# Editing a nanobody against a DUF3906 protein

The target, a DUF3906 domain-containing protein from Bacilli: MKEFKITYFFDEEHYIRRFIHIESQEKAEELIQSEREQYITFTDSRGIYHELHTSNVRVIQISEYHRVDKSKKTVN

The starting binder, a 124-residue nanobody (VHH): EVQLVESGGGVVQPGRSLRLSCAASGFILTDYEMHWVRQAPGKGLEWIGYIFYRRIREYNPSLKSLVTISRDDSTNTLYLQMNSLRAEDTAIYYCAKMDMEDLLEGYESEDTYWGKGTLVTVSS

Predicted structure:
Amino acid sequence: MKEFKITYFFDEEHYIRRFIHIESQEKAEELIQSEREQYITFTDSRGIYHELHTSNVRVIQISEYHRVDKSKKTVN
Amino acid sequence: EVQLVESGGGVVQPGRSLRLSCAASGFILTDYEMHWVRQAPGKGLEWIGYIFYRRIREYNPSLKSLVTISRDDSTNTLYLQMNSLRAEDTAIYYCAKMDMEDLLEGYESEDTYWGKGTLVTVSS
Repeated sequence: MKEFKITYFFDEEHYIRRFIHIESQEKAEELIQSEREQYITFTDSRGIYHELHTSNVRVIQISEYHRVDKSKKTVN
Repeated sequence: EVQLVESGGGVVQPGRSLRLSCAASGFILTDYEMHWVRQAPGKGLEWIGYIFYRRIREYNPSLKSLVTISRDDSTNTLYLQMNSLRAEDTAIYYCAKMDMEDLLEGYESEDTYWGKGTLVTVSS
């Protein structure tokens, strides 16, 4: 399983970020395509609940994400 | 292949303004969150703000009135404008290509890149 970063842009100033675990880029793209024109819900890693209708999304970006172990301290 | 080069640092008098630059190569700035972060001597990293996409900008609330982040897409260059500089603004200033989620959790990804930094010294 691989991790993918999805960014839903609603306009020039607003976006929502989603992370998913799925087999491949192709499977991730298929999931995004299957979720068009409907309500979707998810809770992110910080516990924030998101609900959106995908018809309100202007741009969707998706790419594979590879987190590495700590190389710098948390920024305040 | 991805490179970030900060410039514009130096010694400035208190109360003056300074604009820092971050020349980016190997990627298109508008596609990624671009952050400014600073580290004062003997201190941890302090987040200044970021710019993302077309009009997304956010700033550290404690610095919001003193700084402005902008970019020039034609030159792929990121800017930090700092006003009313104080001695406590003395720091190494870094630009970074990274996600806010990683920054908040203290993680990096394989797509995280930091510049080498540019030193700003505010001294009378």

The site spans strands and loops of the target. The binder's CDR2 meets target F9, E12 and Y15, while acidic residues in CDR1 and CDR3 face target K5 and R17. CDR3 also runs along the target loop that carries Y65 to V68.

Everything said here about structures and binding outcomes is computed rather than measured. Numbering is sequential along each chain and follows no antibody scheme. Residues belong to the binder unless marked as the target's. Each variant is made from the best design so far, called the template, and compared with it.

## Y53L

Does Y53L improve the binder's predicted affinity for the target? No, predicted affinity drops sharply.

In the template, Y53 of CDR2 rests against target F9 and E12. With leucine, the binder cannot be placed reliably, which suggests that a smaller, branched side chain is a poor substitute for tyrosine here. Y53 stays.

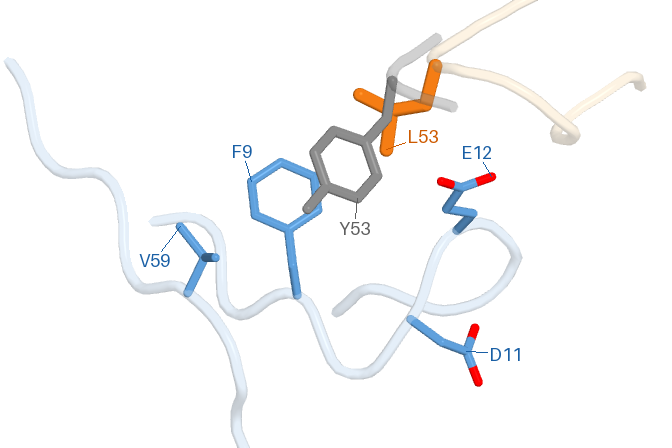
Y53L is shown with the old side chain in gray, the new one in orange, and target F9, D11, E12 and V59 in blue. Throughout, dashed lines are the polar contacts of just the one model drawn; the text counts only contacts that most of the models share.

## L103I

If L103I is made, would you expect a stronger or weaker binder? Neither; the prediction is comparable to before.

Leucine and isoleucine at this CDR3 position both touch target V75. They are equal in size and similarly hydrophobic, so the contact seems indifferent to where the side chain branches. The edit is not kept.

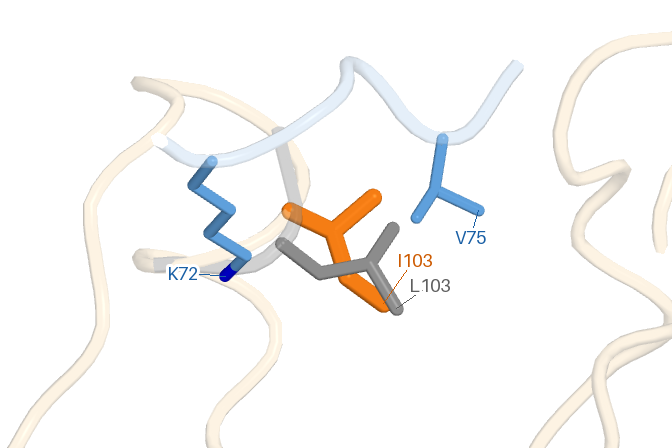
L103I is shown with target K72 and V75.

## R54N

With R54N, is the binder predicted to become less sticky toward the target? Yes, it is modelled as less sticky.

R54 in CDR2 lies against target E12 and forms a salt bridge with it. Asparagine is shorter and neutral, so lost reach or lost charge could be responsible, but the variant gives no dependable pose to inspect. The template is unchanged.

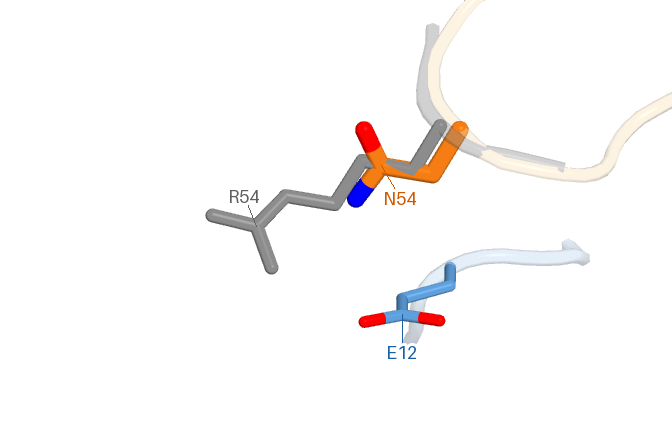
R54N is shown with target E12.

## F52A, D99Y and S109E

Does the variant with F52A, D99Y and S109E weaken or strengthen the modelled association? It weakens it greatly in the prediction.

In the template, F52 of CDR2 covers target T7, F9 and Y15. In CDR3, D99 forms salt bridges with target K5 and R17, and S109 touches target Y65. The variant has no reliable pose. Losing the ring and losing the charge pairs are both plausible causes, but no edit is isolated. All three are discarded.

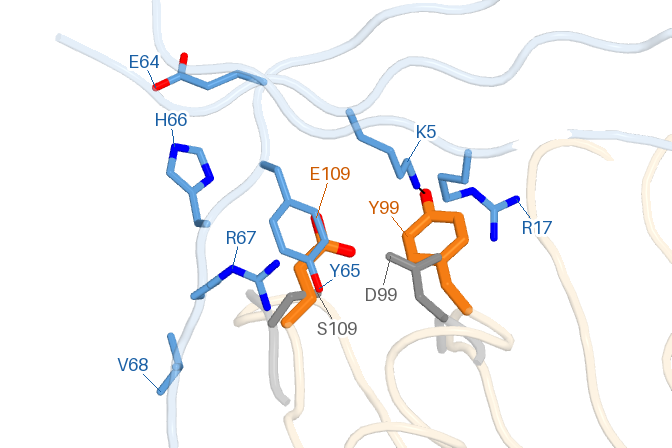
D99Y and S109E are shown with target K5, R17 and E64 to V68.

## E110I

Does E110I compromise predicted binding relative to the template? No, the two predictions roughly match.

E110 in CDR3 lies against target H66 and hydrogen-bonds to it. Isoleucine keeps the packing and the bond between backbones but loses the side-chain bond, while E105 gains a hydrogen bond to target S45. The backbone pairing may be what counts here. E110 stays.

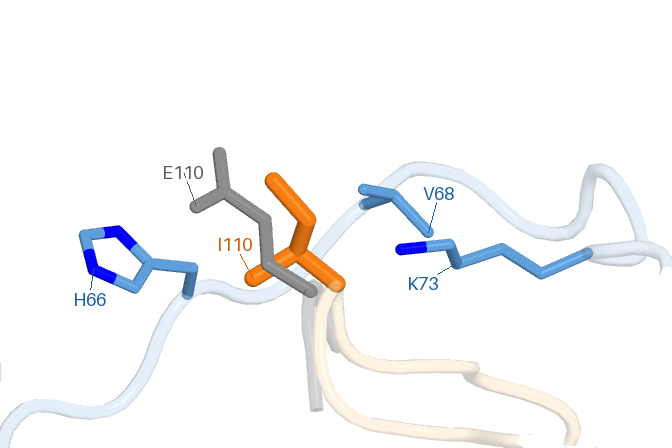
E110I is shown with target H66, V68 and K73.

## L29I, F52Y and R54K

How do L29I, F52Y and R54K together alter the interaction with the target? The predicted interaction is enhanced.

Y52 keeps a ring against target F9 and Y15, gives up contact with target T7, and adds a hydrogen bond to target R17. K54 still touches target E12 but lacks the salt bridge. Position 29 in CDR1 makes no lasting contact either way. The new hydroxyl is a tempting explanation, though the credit cannot be divided. All three edits enter the template.

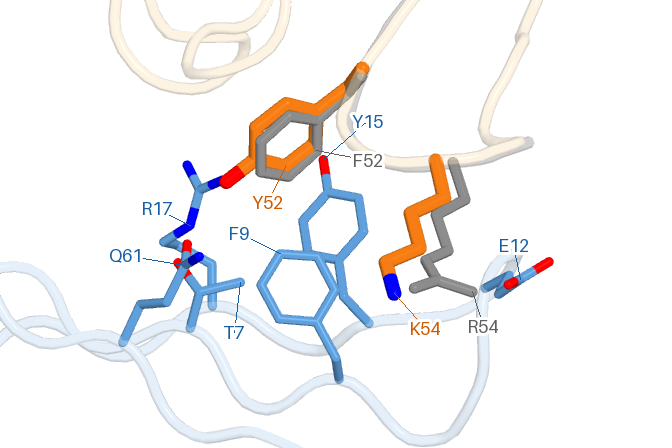
F52Y and R54K are shown with target T7, F9, E12, Y15 and R17.

## R55A, G106L and Y107H

Do R55A, G106L and Y107H improve affinity for the target? No, computed affinity is about steady.

In CDR2, A55 loses arginine's salt bridges with target E12 and E13 but keeps the packing and backbone hydrogen bond with target E12. In CDR3, G106 only grazes the target, and L106 finds no stable contact. H107 keeps tyrosine's contact with target R67, adds a hydrogen bond to it, and reaches target Y65. Gains may offset losses, or each may be small. None of the edits is kept.

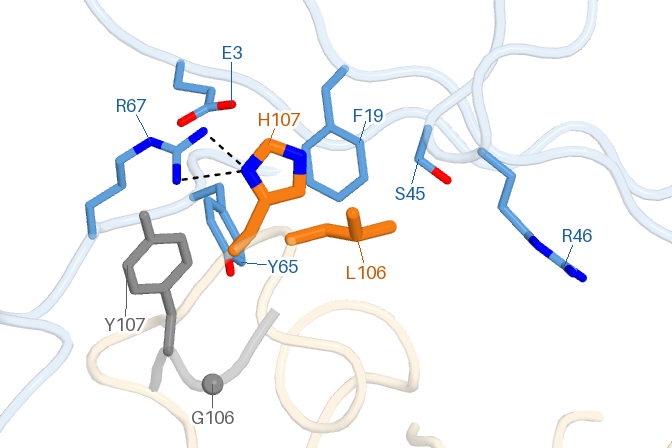
Y107H and G106L are shown with target S45, R46, Y65 and R67, with the old binder laid onto the new pose.

## Y53G

If Y53G is made, would you call the result a stronger or weaker binder? Much weaker, by prediction.

Glycine removes the side chain that meets target F9 and E12, and no trustworthy pose remains. It may also loosen CDR2, but since leucine fares badly too, loss of tyrosine's fit is the simpler inference. Y53 stays.

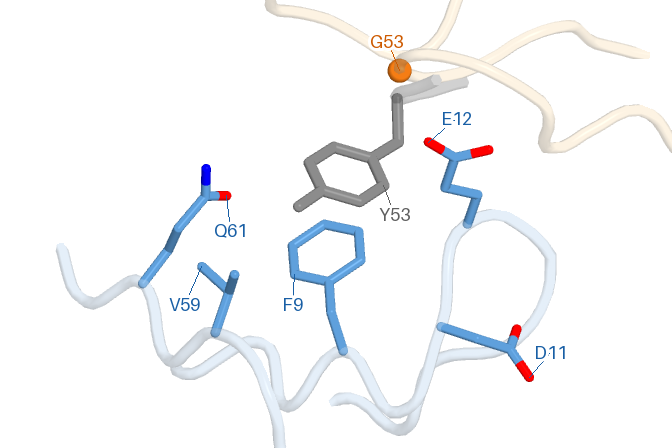
Y53G is shown with target F9, D11, E12, V59 and Q61.

## Y53F, E105D and S109D

With Y53F, E105D and S109D, does the binder become less sticky toward the target? Yes, it is predicted to be far less sticky.

The contacts do not explain this. F53 still meets target F9 and E12, D105 in CDR3 preserves a salt bridge with target R67, and D109 still touches target Y65. The missing hydroxyl, the shorter acid or the added charge could each contribute. The template is unchanged.

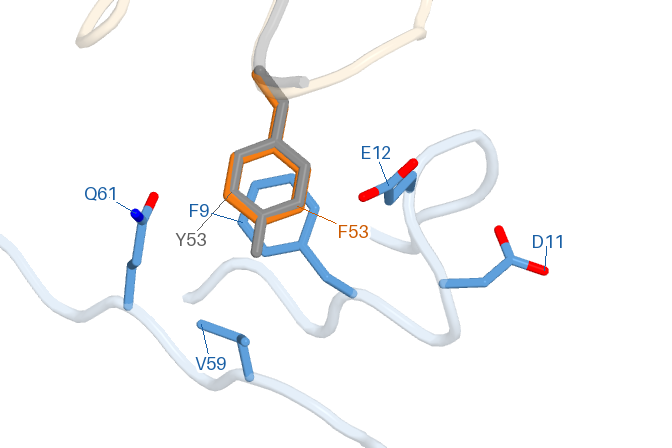
Y53F is shown with target F9, D11, E12, V59 and Q61.

## E108N

Does E108N weaken or strengthen the predicted association? It does neither to any clear degree.

E108 in CDR3 pairs with target V68 through a hydrogen bond between backbones. Asparagine preserves that bond and adds some packing against the same residue. A main-chain bond needs no particular side chain, which probably explains the tolerance. E108 stays.

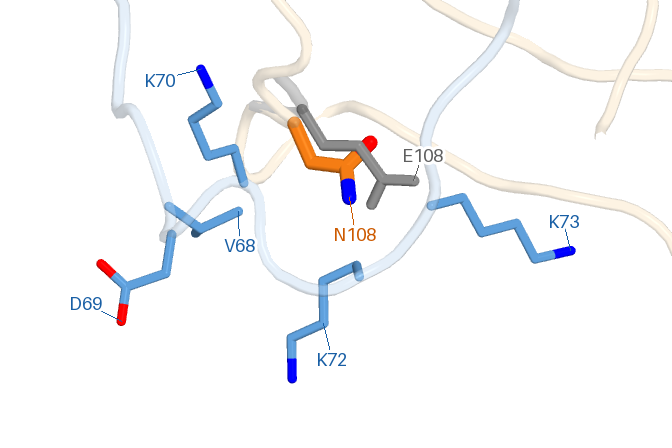
E108N is shown with target V68, D69, K70, K72 and K73.

## Y53K, K54Y and I56H

Do Y53K, K54Y and I56H compromise binding relative to the template? Yes, predicted binding is severely compromised.

In the template, Y53 touches target F9 and E12, K54 touches target E12, and I56 lies against target E13 and Y15. The variant cannot be positioned with confidence. Losing Y53 may be enough, given the earlier single edits there, so this says little about the other two CDR2 changes. None is kept.

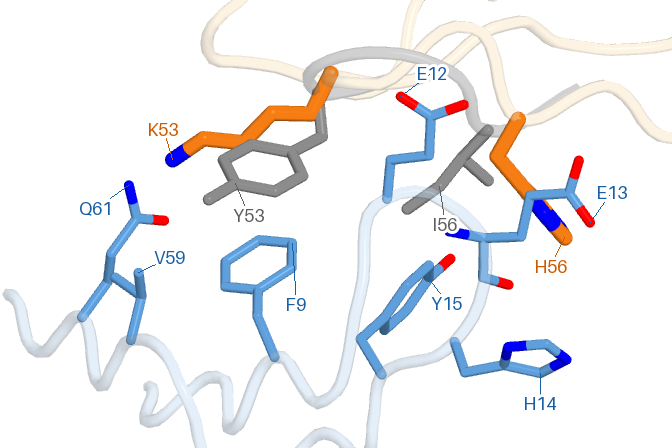
I56H and Y53K are shown with target F9, E12, E13, H14 and Y15.

## D102E

How does D102E alter the interaction between binder and target? The computed interaction is enhanced.

Both acids at this CDR3 position hydrogen-bond to target Y65, but the surroundings shift. Y107 gains contact with target Y65, and E108 gains contact with target K70 and a salt bridge with target K73. Salt bridges from R55 to target E13 and from E105 to target R67 disappear. Glutamate's extra methylene may let the loop settle better while keeping its hydrogen bond. D102E enters the template.

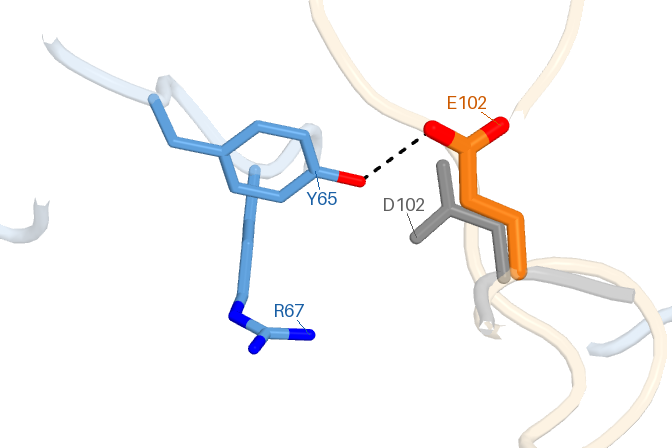
D102E is shown with target Y65 and R67.

## Y52W

Does Y52W improve the binder's affinity for the target? No, predicted affinity falls steeply.

Tryptophan keeps contact with target F9 and Y15 and also presses against target T7 and R17, but tyrosine's hydrogen bond to target R17 is gone. R55 regains its salt bridge with target E13. The larger ring may fit poorly, or its added packing may not repay the lost bond. Y52 stays.

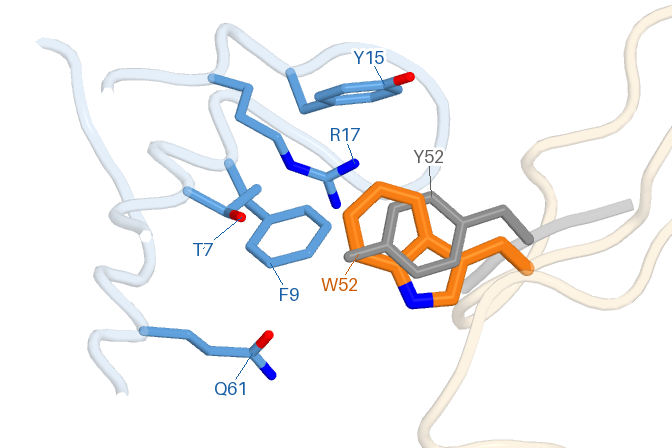
Y52W is shown with target T7, F9, Y15, R17 and Q61.

## E102I

If E102I is made, would you expect a stronger or weaker binder? Weaker, according to the prediction.

Isoleucine touches target Y65, but its side chain cannot hydrogen-bond as glutamate does. Y107 also loses its contacts with target Y65 and R67. D99 picks up packing and a hydrogen bond with target Y65, and R55 pairs with target E13, apparently without making up the difference. A polar tip at 102 may help organize the loop. E102 stays.

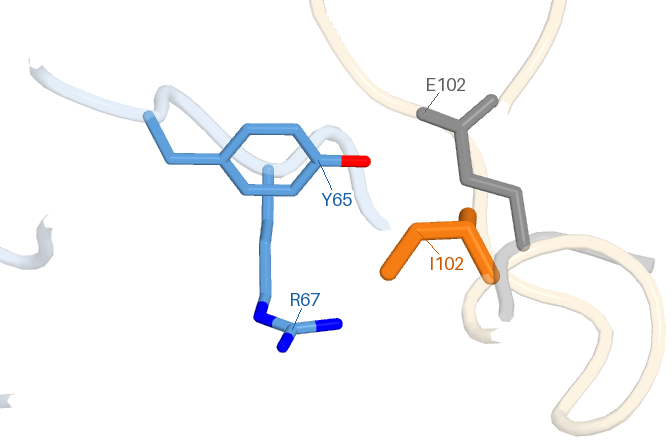
E102I is shown with target Y65 and R67.

## Y52V

With Y52V, does the binder become less sticky toward the target? Yes, it is modelled as far less sticky.

Valine has neither the ring that meets target F9 and Y15 nor a hydroxyl for target R17, and no reliable pose emerges. Taken with the tryptophan result, this suggests that the site suits a single six-membered aromatic ring. Y52 stays.

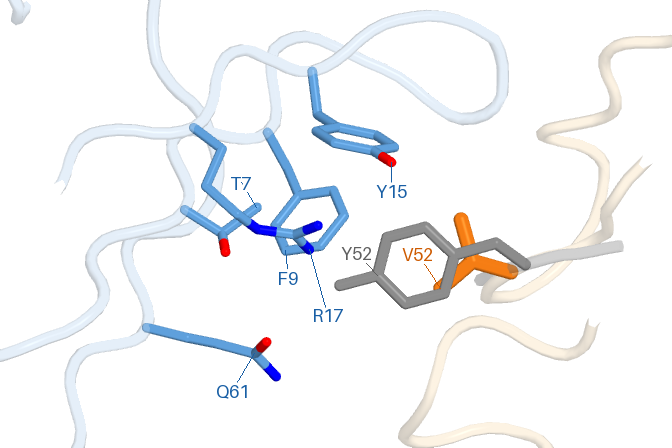
Y52V is shown with target T7, F9, Y15, R17 and Q61.

## E105L

Does E105L weaken or strengthen the association with the target? It strengthens the predicted association.

The contacts offer little explanation: E105 only brushes target K72, and L105 only brushes target S45. R55 regains its salt bridge with target E13, but that also happens in variants that fare worse. Removing an unpaired charge from a very acidic CDR3 is one possible benefit. E105L enters the template.

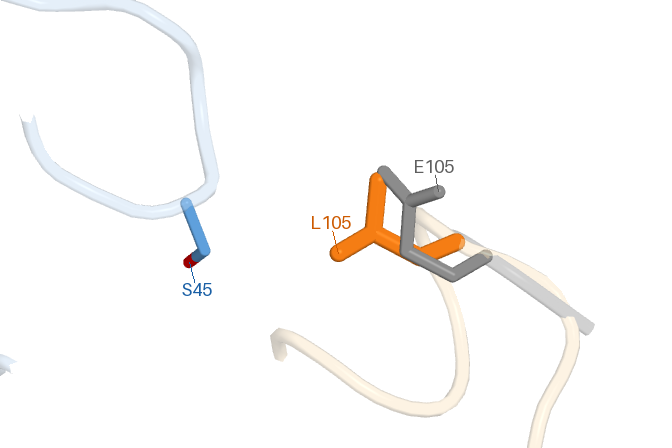
E105L is shown with target S45.

## M100V

Does M100V compromise binding relative to the template? Yes, predicted binding suffers.

M100 in CDR3 has no consistent target contact, and valine only skims target Y15 and R46. However, Y107 loses its hydrogen bond to target R67. The effect may be indirect, with the β-branched valine changing the shape of the loop. M100 stays.

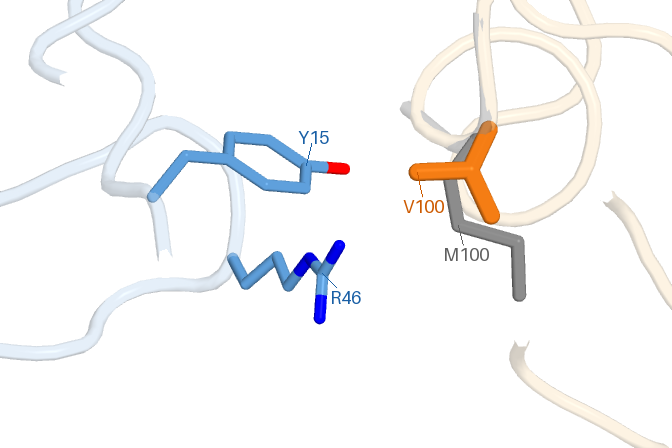
M100V is shown with target Y15 and R46.

## E33Q

How does E33Q alter the interaction between binder and target? The predicted interaction is diminished.

E33 in CDR1 forms a salt bridge with target R17. Glutamine instead hydrogen-bonds to target Y15, and I56 gains contact with target F9. Because glutamine is nearly the same size as glutamate, the lost charge is the likely cause. E33 stays.

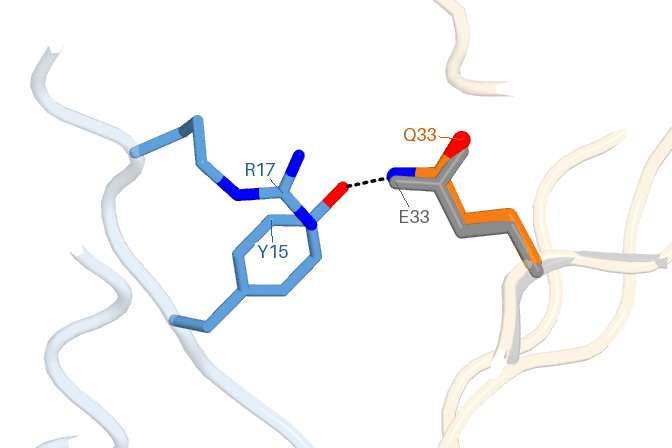
E33Q is shown with target Y15 and R17.

## The final design

The best design overall carries L29I, F52Y, R54K, D102E and E105L: EVQLVESGGGVVQPGRSLRLSCAASGFIITDYEMHWVRQAPGKGLEWIGYIYYKRIREYNPSLKSLVTISRDDSTNTLYLQMNSLRAEDTAIYYCAKMDMEELLLGYESEDTYWGKGTLVTVSS

Its predicted binding is far better than that of the starting design, although confidence in the modelled interface is only moderate.

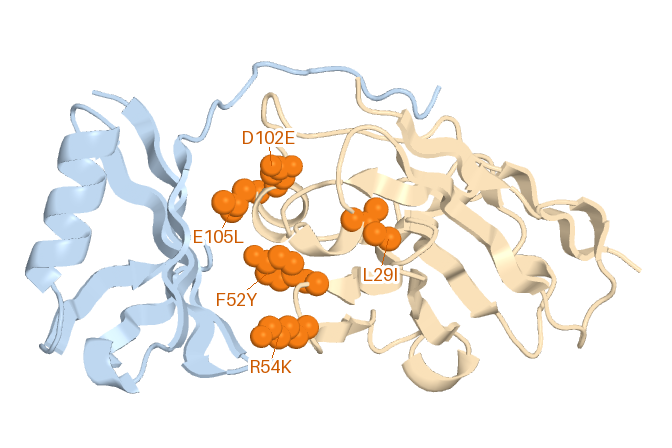
The whole final complex is shown with the target in pale blue, the binder in pale orange, and side chains that differ from the start as orange spheres.

## What this target wants from a binder

The predictions favor aromatic residues in CDR2 around target F9. At 52, they favor tyrosine, which also meets target Y15 and hydrogen-bonds to target R17, although its advantage over phenylalanine is not isolated. Tryptophan and valine are both best avoided there. At 53, every variant that gives up tyrosine fares far worse. Position 54 appears to suit a long, basic side chain beside target E12.

The predictions also favor acids facing the target's basic K5 and R17. The evidence is clearest for E33, while D99 and E101 form salt bridges but are not tested alone. At 102, glutamate serves target Y65 better than either the shorter aspartate or the nonpolar isoleucine.

Positions 55, 108 and 110 bond to the target through their backbones and tolerate the replacements tried. Residues with little direct contact still matter: the predictions prefer leucine to glutamate at 105, and methionine to valine at 100.